Fitting a minibinder to a Clp N-terminal domain

A histidine sits on one helix of our target, offering a ring to lean against and nitrogens for hydrogen bonding. The target is a Clp protease N-terminal domain-containing protein from Streptomyces, and the binder is an 87-residue, three-helix design.

Target: MSAQNPLFTPRLHEVLRAAEALARSLGHEHVGTEHVFLAVLQDREAVPTQVLDEIVPAHQLVEALETHMRAPEYLGETQPTVEVDSDPPSSV

Starting binder: SSKEFSEEELELILDAMEGLYESFRRSAKNPKNLETAERTVSLLIKILRALESRAPGKNSARARRILEIFEEFYEKLKERIRRIRSS

That histidine is the target's H68, at the edge of a largely hydrophobic site that includes F37, P48, V51 and L65. All structures and changes in binding here are computed, and none has been checked by measurement. Each variant mutates the current lead, initially the starting binder.

Problem: Would F24->Y + R54->K bind better or worse than the current lead?

Solution: Worse, by prediction. On helix 1, Y24 keeps phenylalanine's contact with target H68 and adds L65, while K54 on helix 2 settles against target V51, which arginine only grazed. However, the binder's N30 loses its hydrogen bond to target E73, which may outweigh those gains.

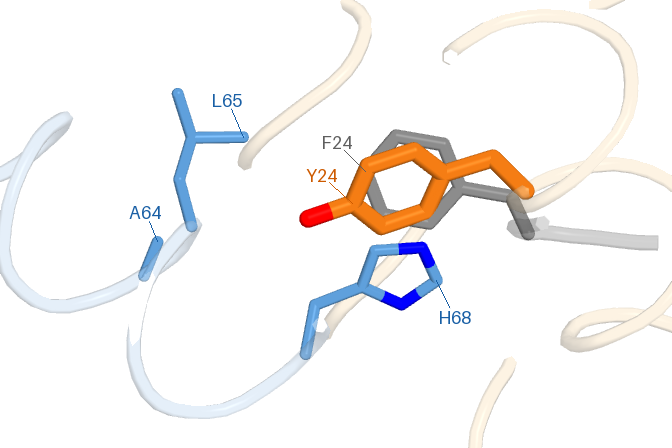
F24->Y beside target A64, L65 and H68, with the old side chain gray, the new one orange and the target blue. Here and below, any dashes link polar atoms that lie close in one sampled model; the text follows the consensus of the predictions, so the two can differ.

Problem: Is E4->D + E9->Q + N33->Q a weaker or stronger partner?

Solution: Much weaker, the prediction says. Loop position 4 remains peripheral, and Q9 on helix 1 still meets target P48, now without a charge. On helix 2, Q33 touches target E73 but lacks asparagine's hydrogen bond, and the binder's N30 lets go of E73 too. Either the lost charge or the lost bonds could matter.

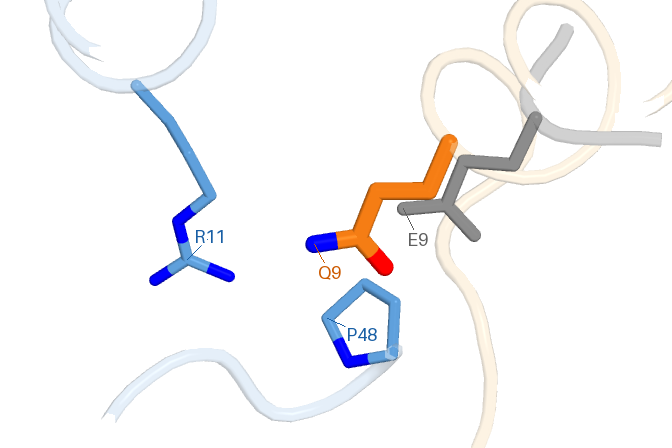
E9->Q near target R11 and P48.

Problem: How does G19->S + T40->L + L43->K fare?

Solution: It is predicted to fare better and becomes the current lead. On helix 2, the larger, nonpolar L40 keeps target A64 and L65 and reaches H68. K43 lays its hydrocarbon stem along target V56, Q60 and L61, as leucine did. S19 only brushes the target but may steady helix 1, where D15 gains a backbone hydrogen bond to target T33. No single mutation can claim the credit.

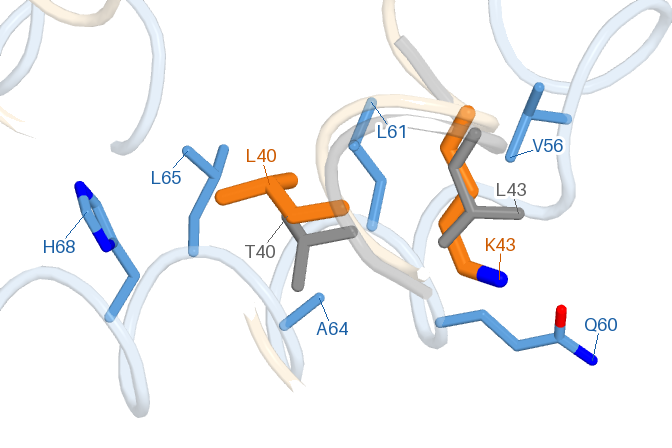
L43->K and T40->L against target V56, Q60, L61, A64, L65 and H68.

Problem: Would S2->N + K46->R + S86->A bind better or worse?

Solution: Neither; predicted binding is about the same. R46 on helix 2 keeps target V56 and adds packing and a backbone hydrogen bond at I55, without evident benefit. Positions 2 and 86, at the binder's ends, make no lasting contact.

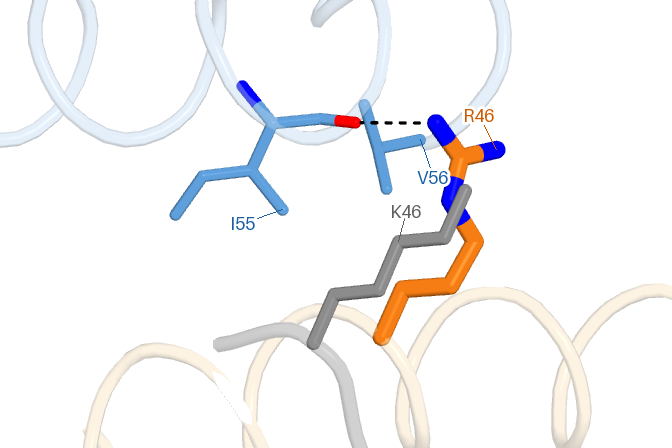
K46->R beside target I55 and V56.

Problem: Is F5->Y + A50->V a weaker or stronger partner?

Solution: Far weaker, as modelled. In the opening loop, Y5 keeps target P48, V51 and L52 and even hydrogen-bonds to P48's backbone. V50 on helix 2 meets target I55 as alanine did, and the binder's N30 stops packing against target E73. These modest changes do not explain so large a drop.

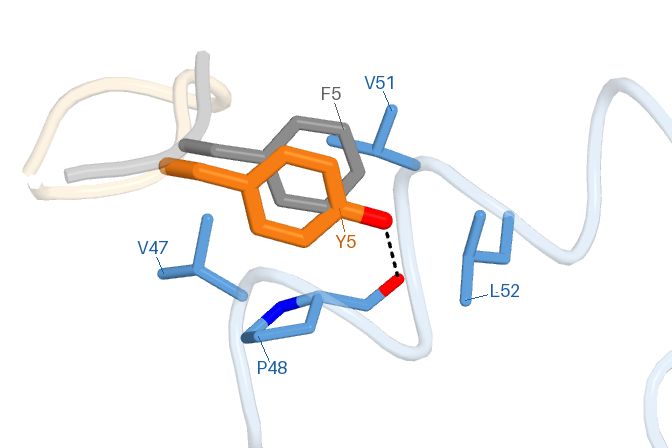
F5->Y among target V47, P48, V51 and L52.

Problem: How does F5->L + A16->K + L20->M fare?

Solution: Much worse in the prediction, which finds no reliable binding pose. In the current lead, F5 covers the target's P48 patch, and on helix 1, A16 nestles against target T33 and F37 while L20 meets E34 and L65. A long, charged lysine in alanine's small space is a plausible culprit.

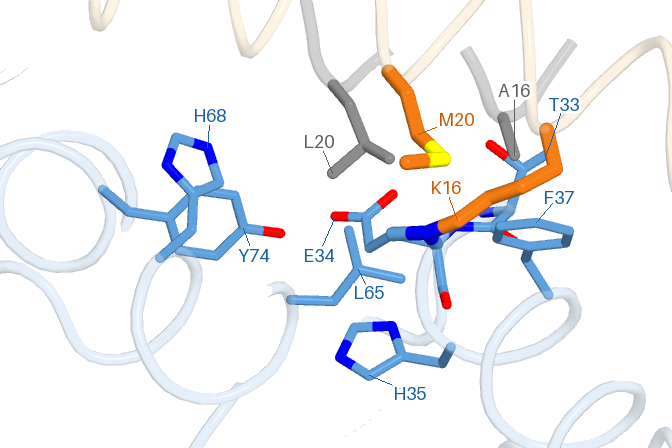
A16->K and L20->M near target T33, E34, F37, L65 and H68.

Problem: Would F5->M + D15->S bind better or worse?

Solution: Better, by prediction, so both mutations join the current lead. Flexible M5 keeps target P48 and V51 but gives up L52. S15 on helix 1 preserves the packing and backbone hydrogen bond at target T33, and the binder's I47 gains target V56. Removing a negative charge near target E34 may help, though the two mutations are not tested separately.

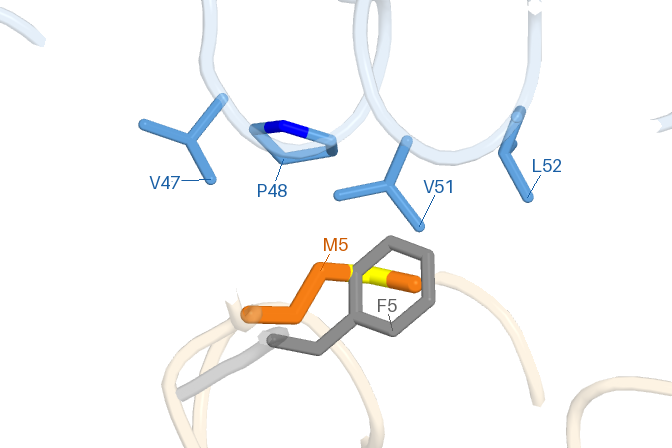
F5->M among target V47, P48, V51 and L52.

Problem: Is K3->E + M5->R + A16->Q a weaker or stronger partner?

Solution: Far weaker, it is predicted, with no dependable pose. The loop's K3, which touched target V47 and hydrogen-bonded to Q50, reverses its charge. R5 brings a charge to a hydrophobic patch, and Q16 adds bulk where alanine met target T33 and F37. Any of these could hurt.

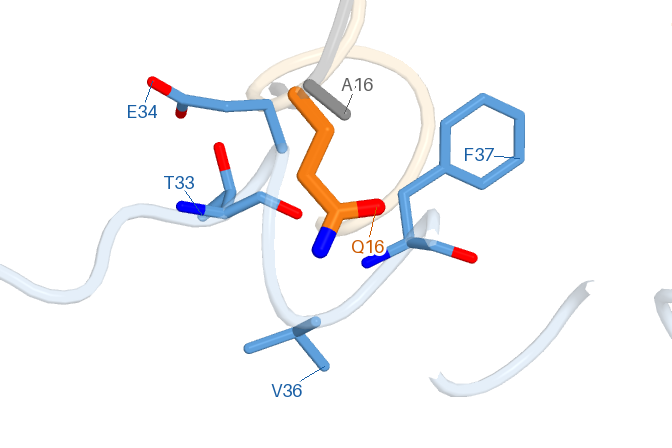
A16->Q laid onto the earlier design's pose, near target T33, E34, V36 and F37.

Problem: How does E9->K + R26->V + R54->H fare?

Solution: Much worse, as computed, and its placement is uncertain. K9 reverses the charge beside target P48. On helix 1, valine's side chain cannot replace R26's hydrogen bond to the backbone of target Y74. R54 hardly touched the target, so the other two mutations seem likelier causes.

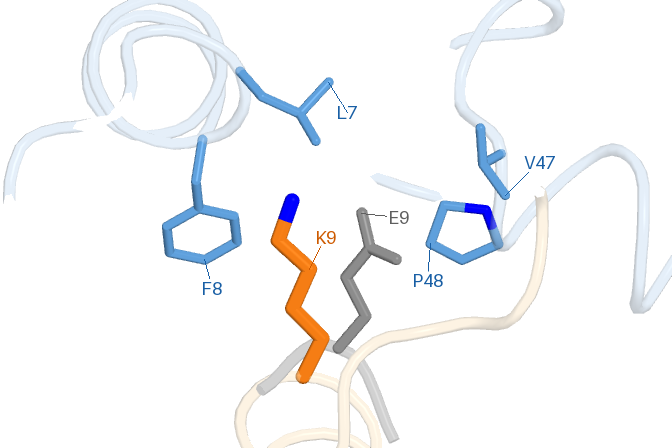
E9->K laid onto the earlier design's pose, near target L7, F8, V47 and P48.

Problem: Would M5->L + F24->L + N33->Q bind better or worse?

Solution: Neither; the prediction is about level. L5 retains target P48 and V51, L24 retains H68, and Q33 hydrogen-bonds to E73 this time. Since L5 and Q33 are tolerated here, their earlier partner mutations look more responsible for those large drops.

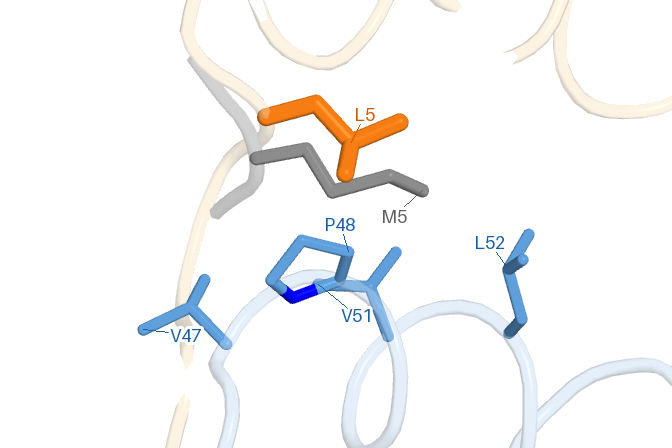
M5->L among target V47, P48, V51 and L52.

Problem: Is A16->E + S23->H + R39->A a weaker or stronger partner?

Solution: Much weaker by prediction, without a trustworthy pose. E16 puts bulk and charge where alanine met target F37. On helix 1, H23 replaces a small serine that hydrogen-bonded to target H68 and touched Y74. R39 on helix 2 had no stable contact, so crowding at 16 or 23 seems more likely.

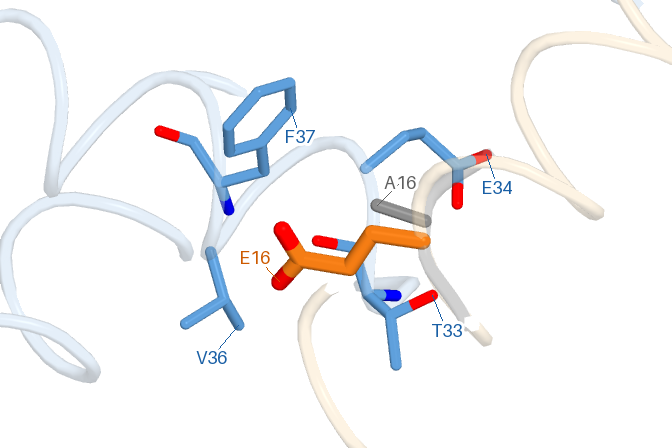
A16->E laid onto the earlier design's pose, near target T33, E34, V36 and F37.

Problem: How does E4->A + E9->D + R26->Y fare?

Solution: About equally, in the prediction. A4 stays peripheral, and D9 keeps both the negative charge and the contact with target P48. Y26 gives up the hydrogen bond to target Y74 and only skims E73. That bond looks dispensable, which points to the charge reversal in the earlier K9 variant.

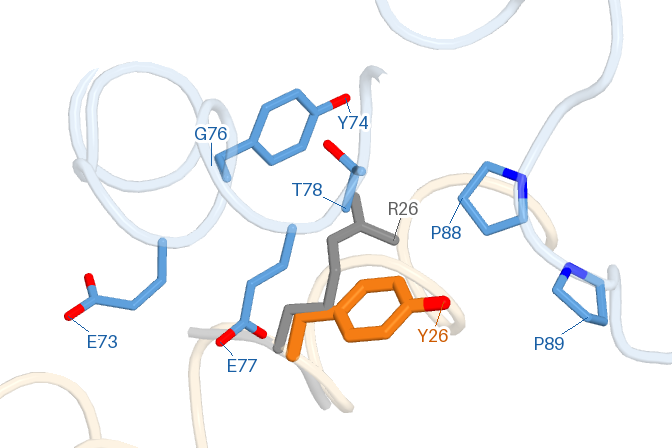
R26->Y near target E73, Y74, G76 and E77.

Problem: Would L40->T + K43->M + E68->K bind better or worse?

Solution: Neither; computed binding stays about the same. T40 keeps target A64 and L65 but loses H68. M43 keeps target V56 and Q60 and adds L61, while the binder's position 68, on helix 3, stays off the interface. Leucine at 40 appears optional, at least alongside M43.

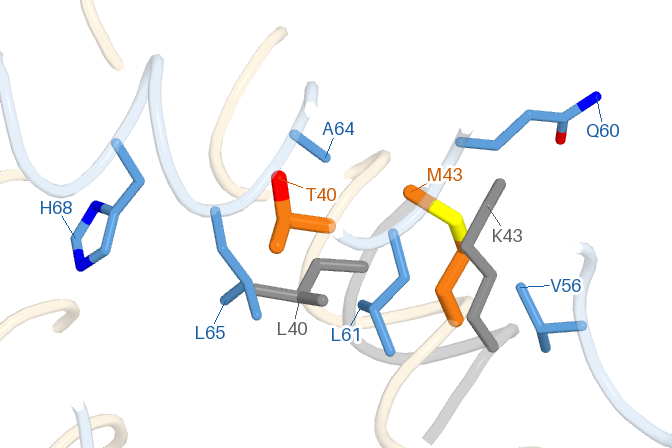
K43->M and L40->T against target V56, Q60, L61, A64, L65 and H68.

Problem: Is E9->G + L12->T + N33->F a weaker or stronger partner?

Solution: Far weaker, as predicted, with no convincing pose. G9 removes the side chain that met target P48, and T12 shortens the leucine that covered target T33 and V36. Both could also loosen helix 1. F33's ring cannot replace asparagine's hydrogen bond to target E73.

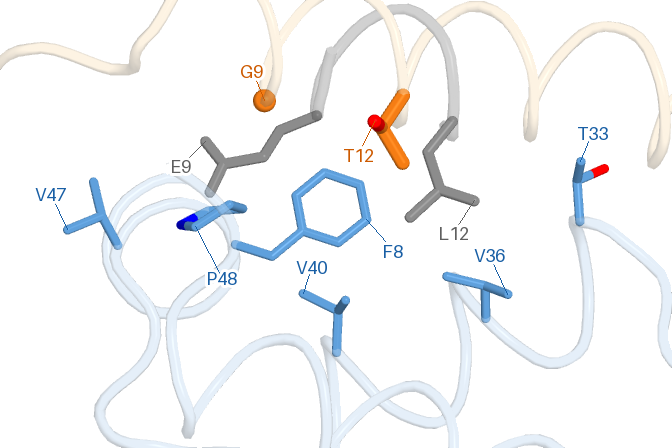
L12->T and E9->G near target F8, T33, V36 and P48.

Problem: How does E8->M + L12->R + K32->Y fare?

Solution: Much worse in the model, which cannot place it reliably. The binder's E8 only skimmed target F8, and K32 on helix 2 made no lasting contact. That leaves R12 as the main suspect, bringing a charge to where leucine packed against target T33 and V36.

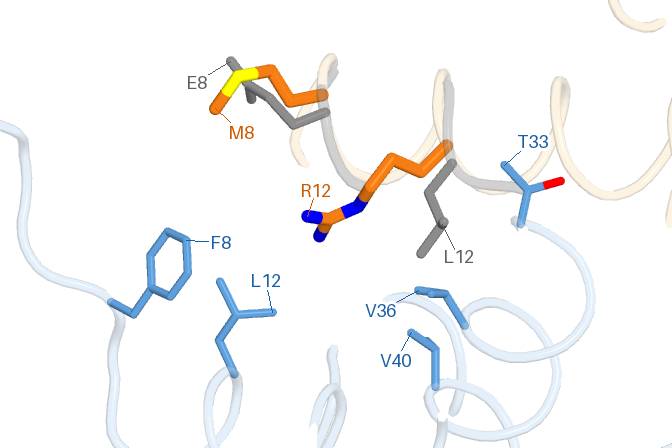
L12->R and E8->M near target F8, T33, V36 and V40.

Problem: Would S2->N + N33->R bind better or worse?

Solution: Neither; the predictions are about even. N2 stays clear of the target. R33 trades a hydrogen bond for a salt bridge with target E73 and also touches A71. At this edge of the site, water may blunt the value of a charge pair.

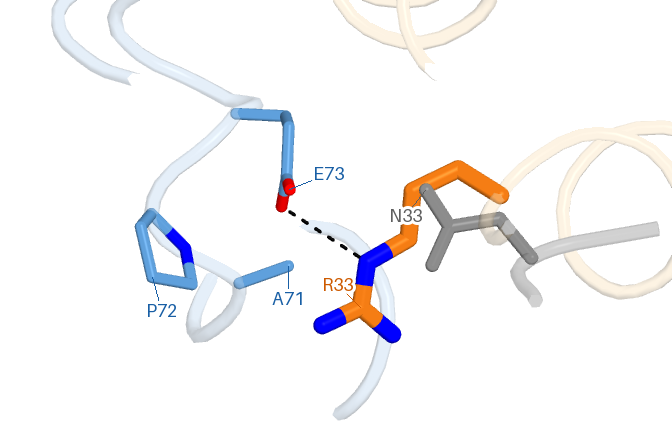
N33->R beside target A71, P72 and E73.

Problem: Is E8->I + E9->V + A16->H a weaker or stronger partner?

Solution: Much weaker, by prediction, and the binder shifts. I8 finds no stable contact, V9 meets target P48 and V51, and the binder's M5 loses both. H16 keeps target F37 but loses the packing and backbone hydrogen bond at T33, suggesting that its ring pushes helix 1 out of place.

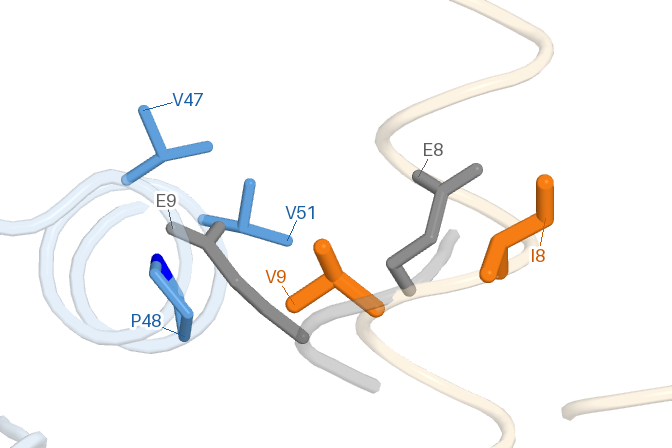
E9->V and E8->I near target V47, P48 and V51, with the old binder laid onto the new pose.

Problem: How does N33->R + T36->P + I66->L fare?

Solution: About equally, as modelled. R33 rests against target E73 without a salt bridge, and L66 on helix 3 stays off the interface. P36 gives up threonine's contacts with target T67 and H68. Proline may be tolerated because it sits early in helix 2.

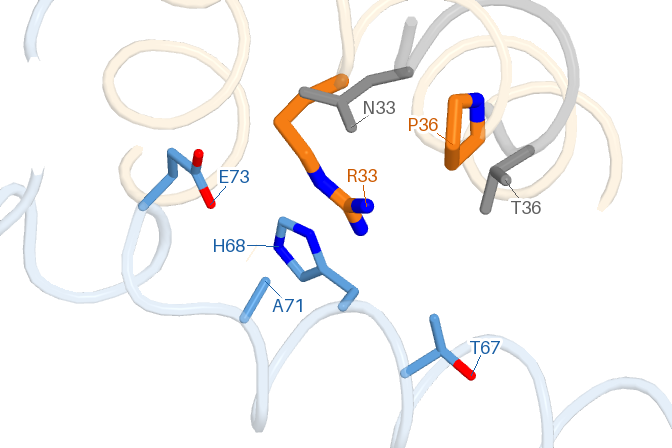
N33->R and T36->P near target T67, H68, A71 and E73.

Problem: Would F24->L + N33->R bind better or worse?

Solution: Neither; predicted binding is about unchanged. L24 again meets target H68, so an aromatic ring seems unnecessary. R33 forms a salt bridge with target E73 and a hydrogen bond to T67's backbone, yet these bring no clear gain.

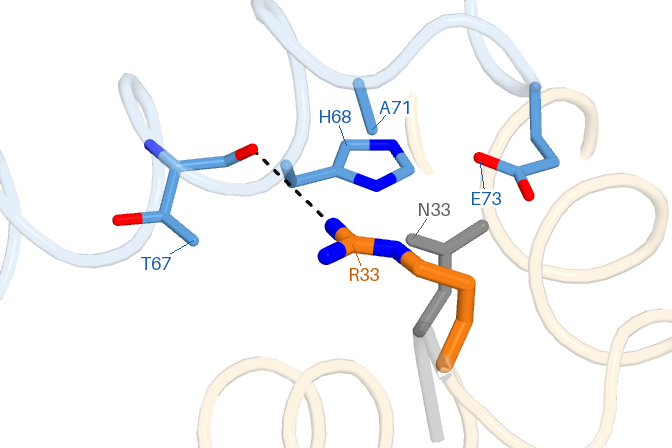
N33->R beside target T67, H68, A71 and E73.

The best design overall carries G19->S + T40->L + L43->K and F5->M + D15->S. It is predicted to bind better than the starting binder, with a confidently modelled interface.

Final binder: SSKEMSEEELELILSAMESLYESFRRSAKNPKNLETAERLVSKLIKILRALESRAPGKNSARARRILEIFEEFYEKLKERIRRIRSS

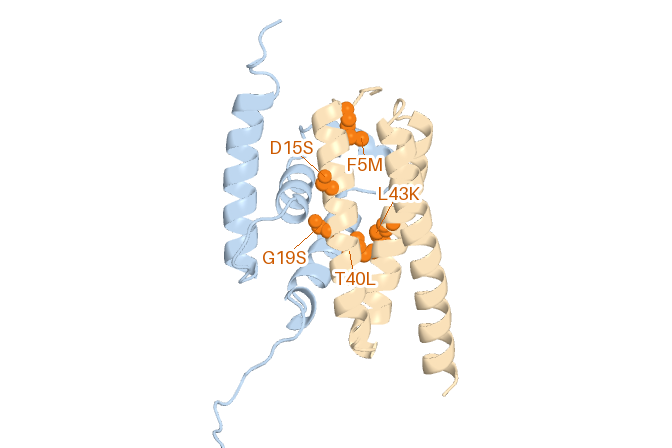
The final complex, with the target pale blue, the binder pale orange and side chains that differ from the start as orange spheres.

So what does this target want? The predictions favor a close fit between binder helix 1 and target T33, V36 and F37, with leucine at 12, alanine at 16 and serine accepted at 15. They also favor an acidic residue at 9 and methionine or leucine at 5, over target P48 and V51. The binder's L20, L40 and I47 cover the hydrophobic stretch around target L52, L61 and L65, with lysine or methionine alongside at 43. Target H68 takes a hydrogen bond from serine at 23 and accepts phenylalanine or leucine at 24.

Around target E73, the predictions accept asparagine, glutamine or arginine at binder position 33, but extra polar contacts bring no clear reward. They argue against enlarging A16, making L12 polar or removing the negative charge at 9. Those warnings are inferences, since each such mutation comes with others, but every variant that includes one is predicted to bind far worse.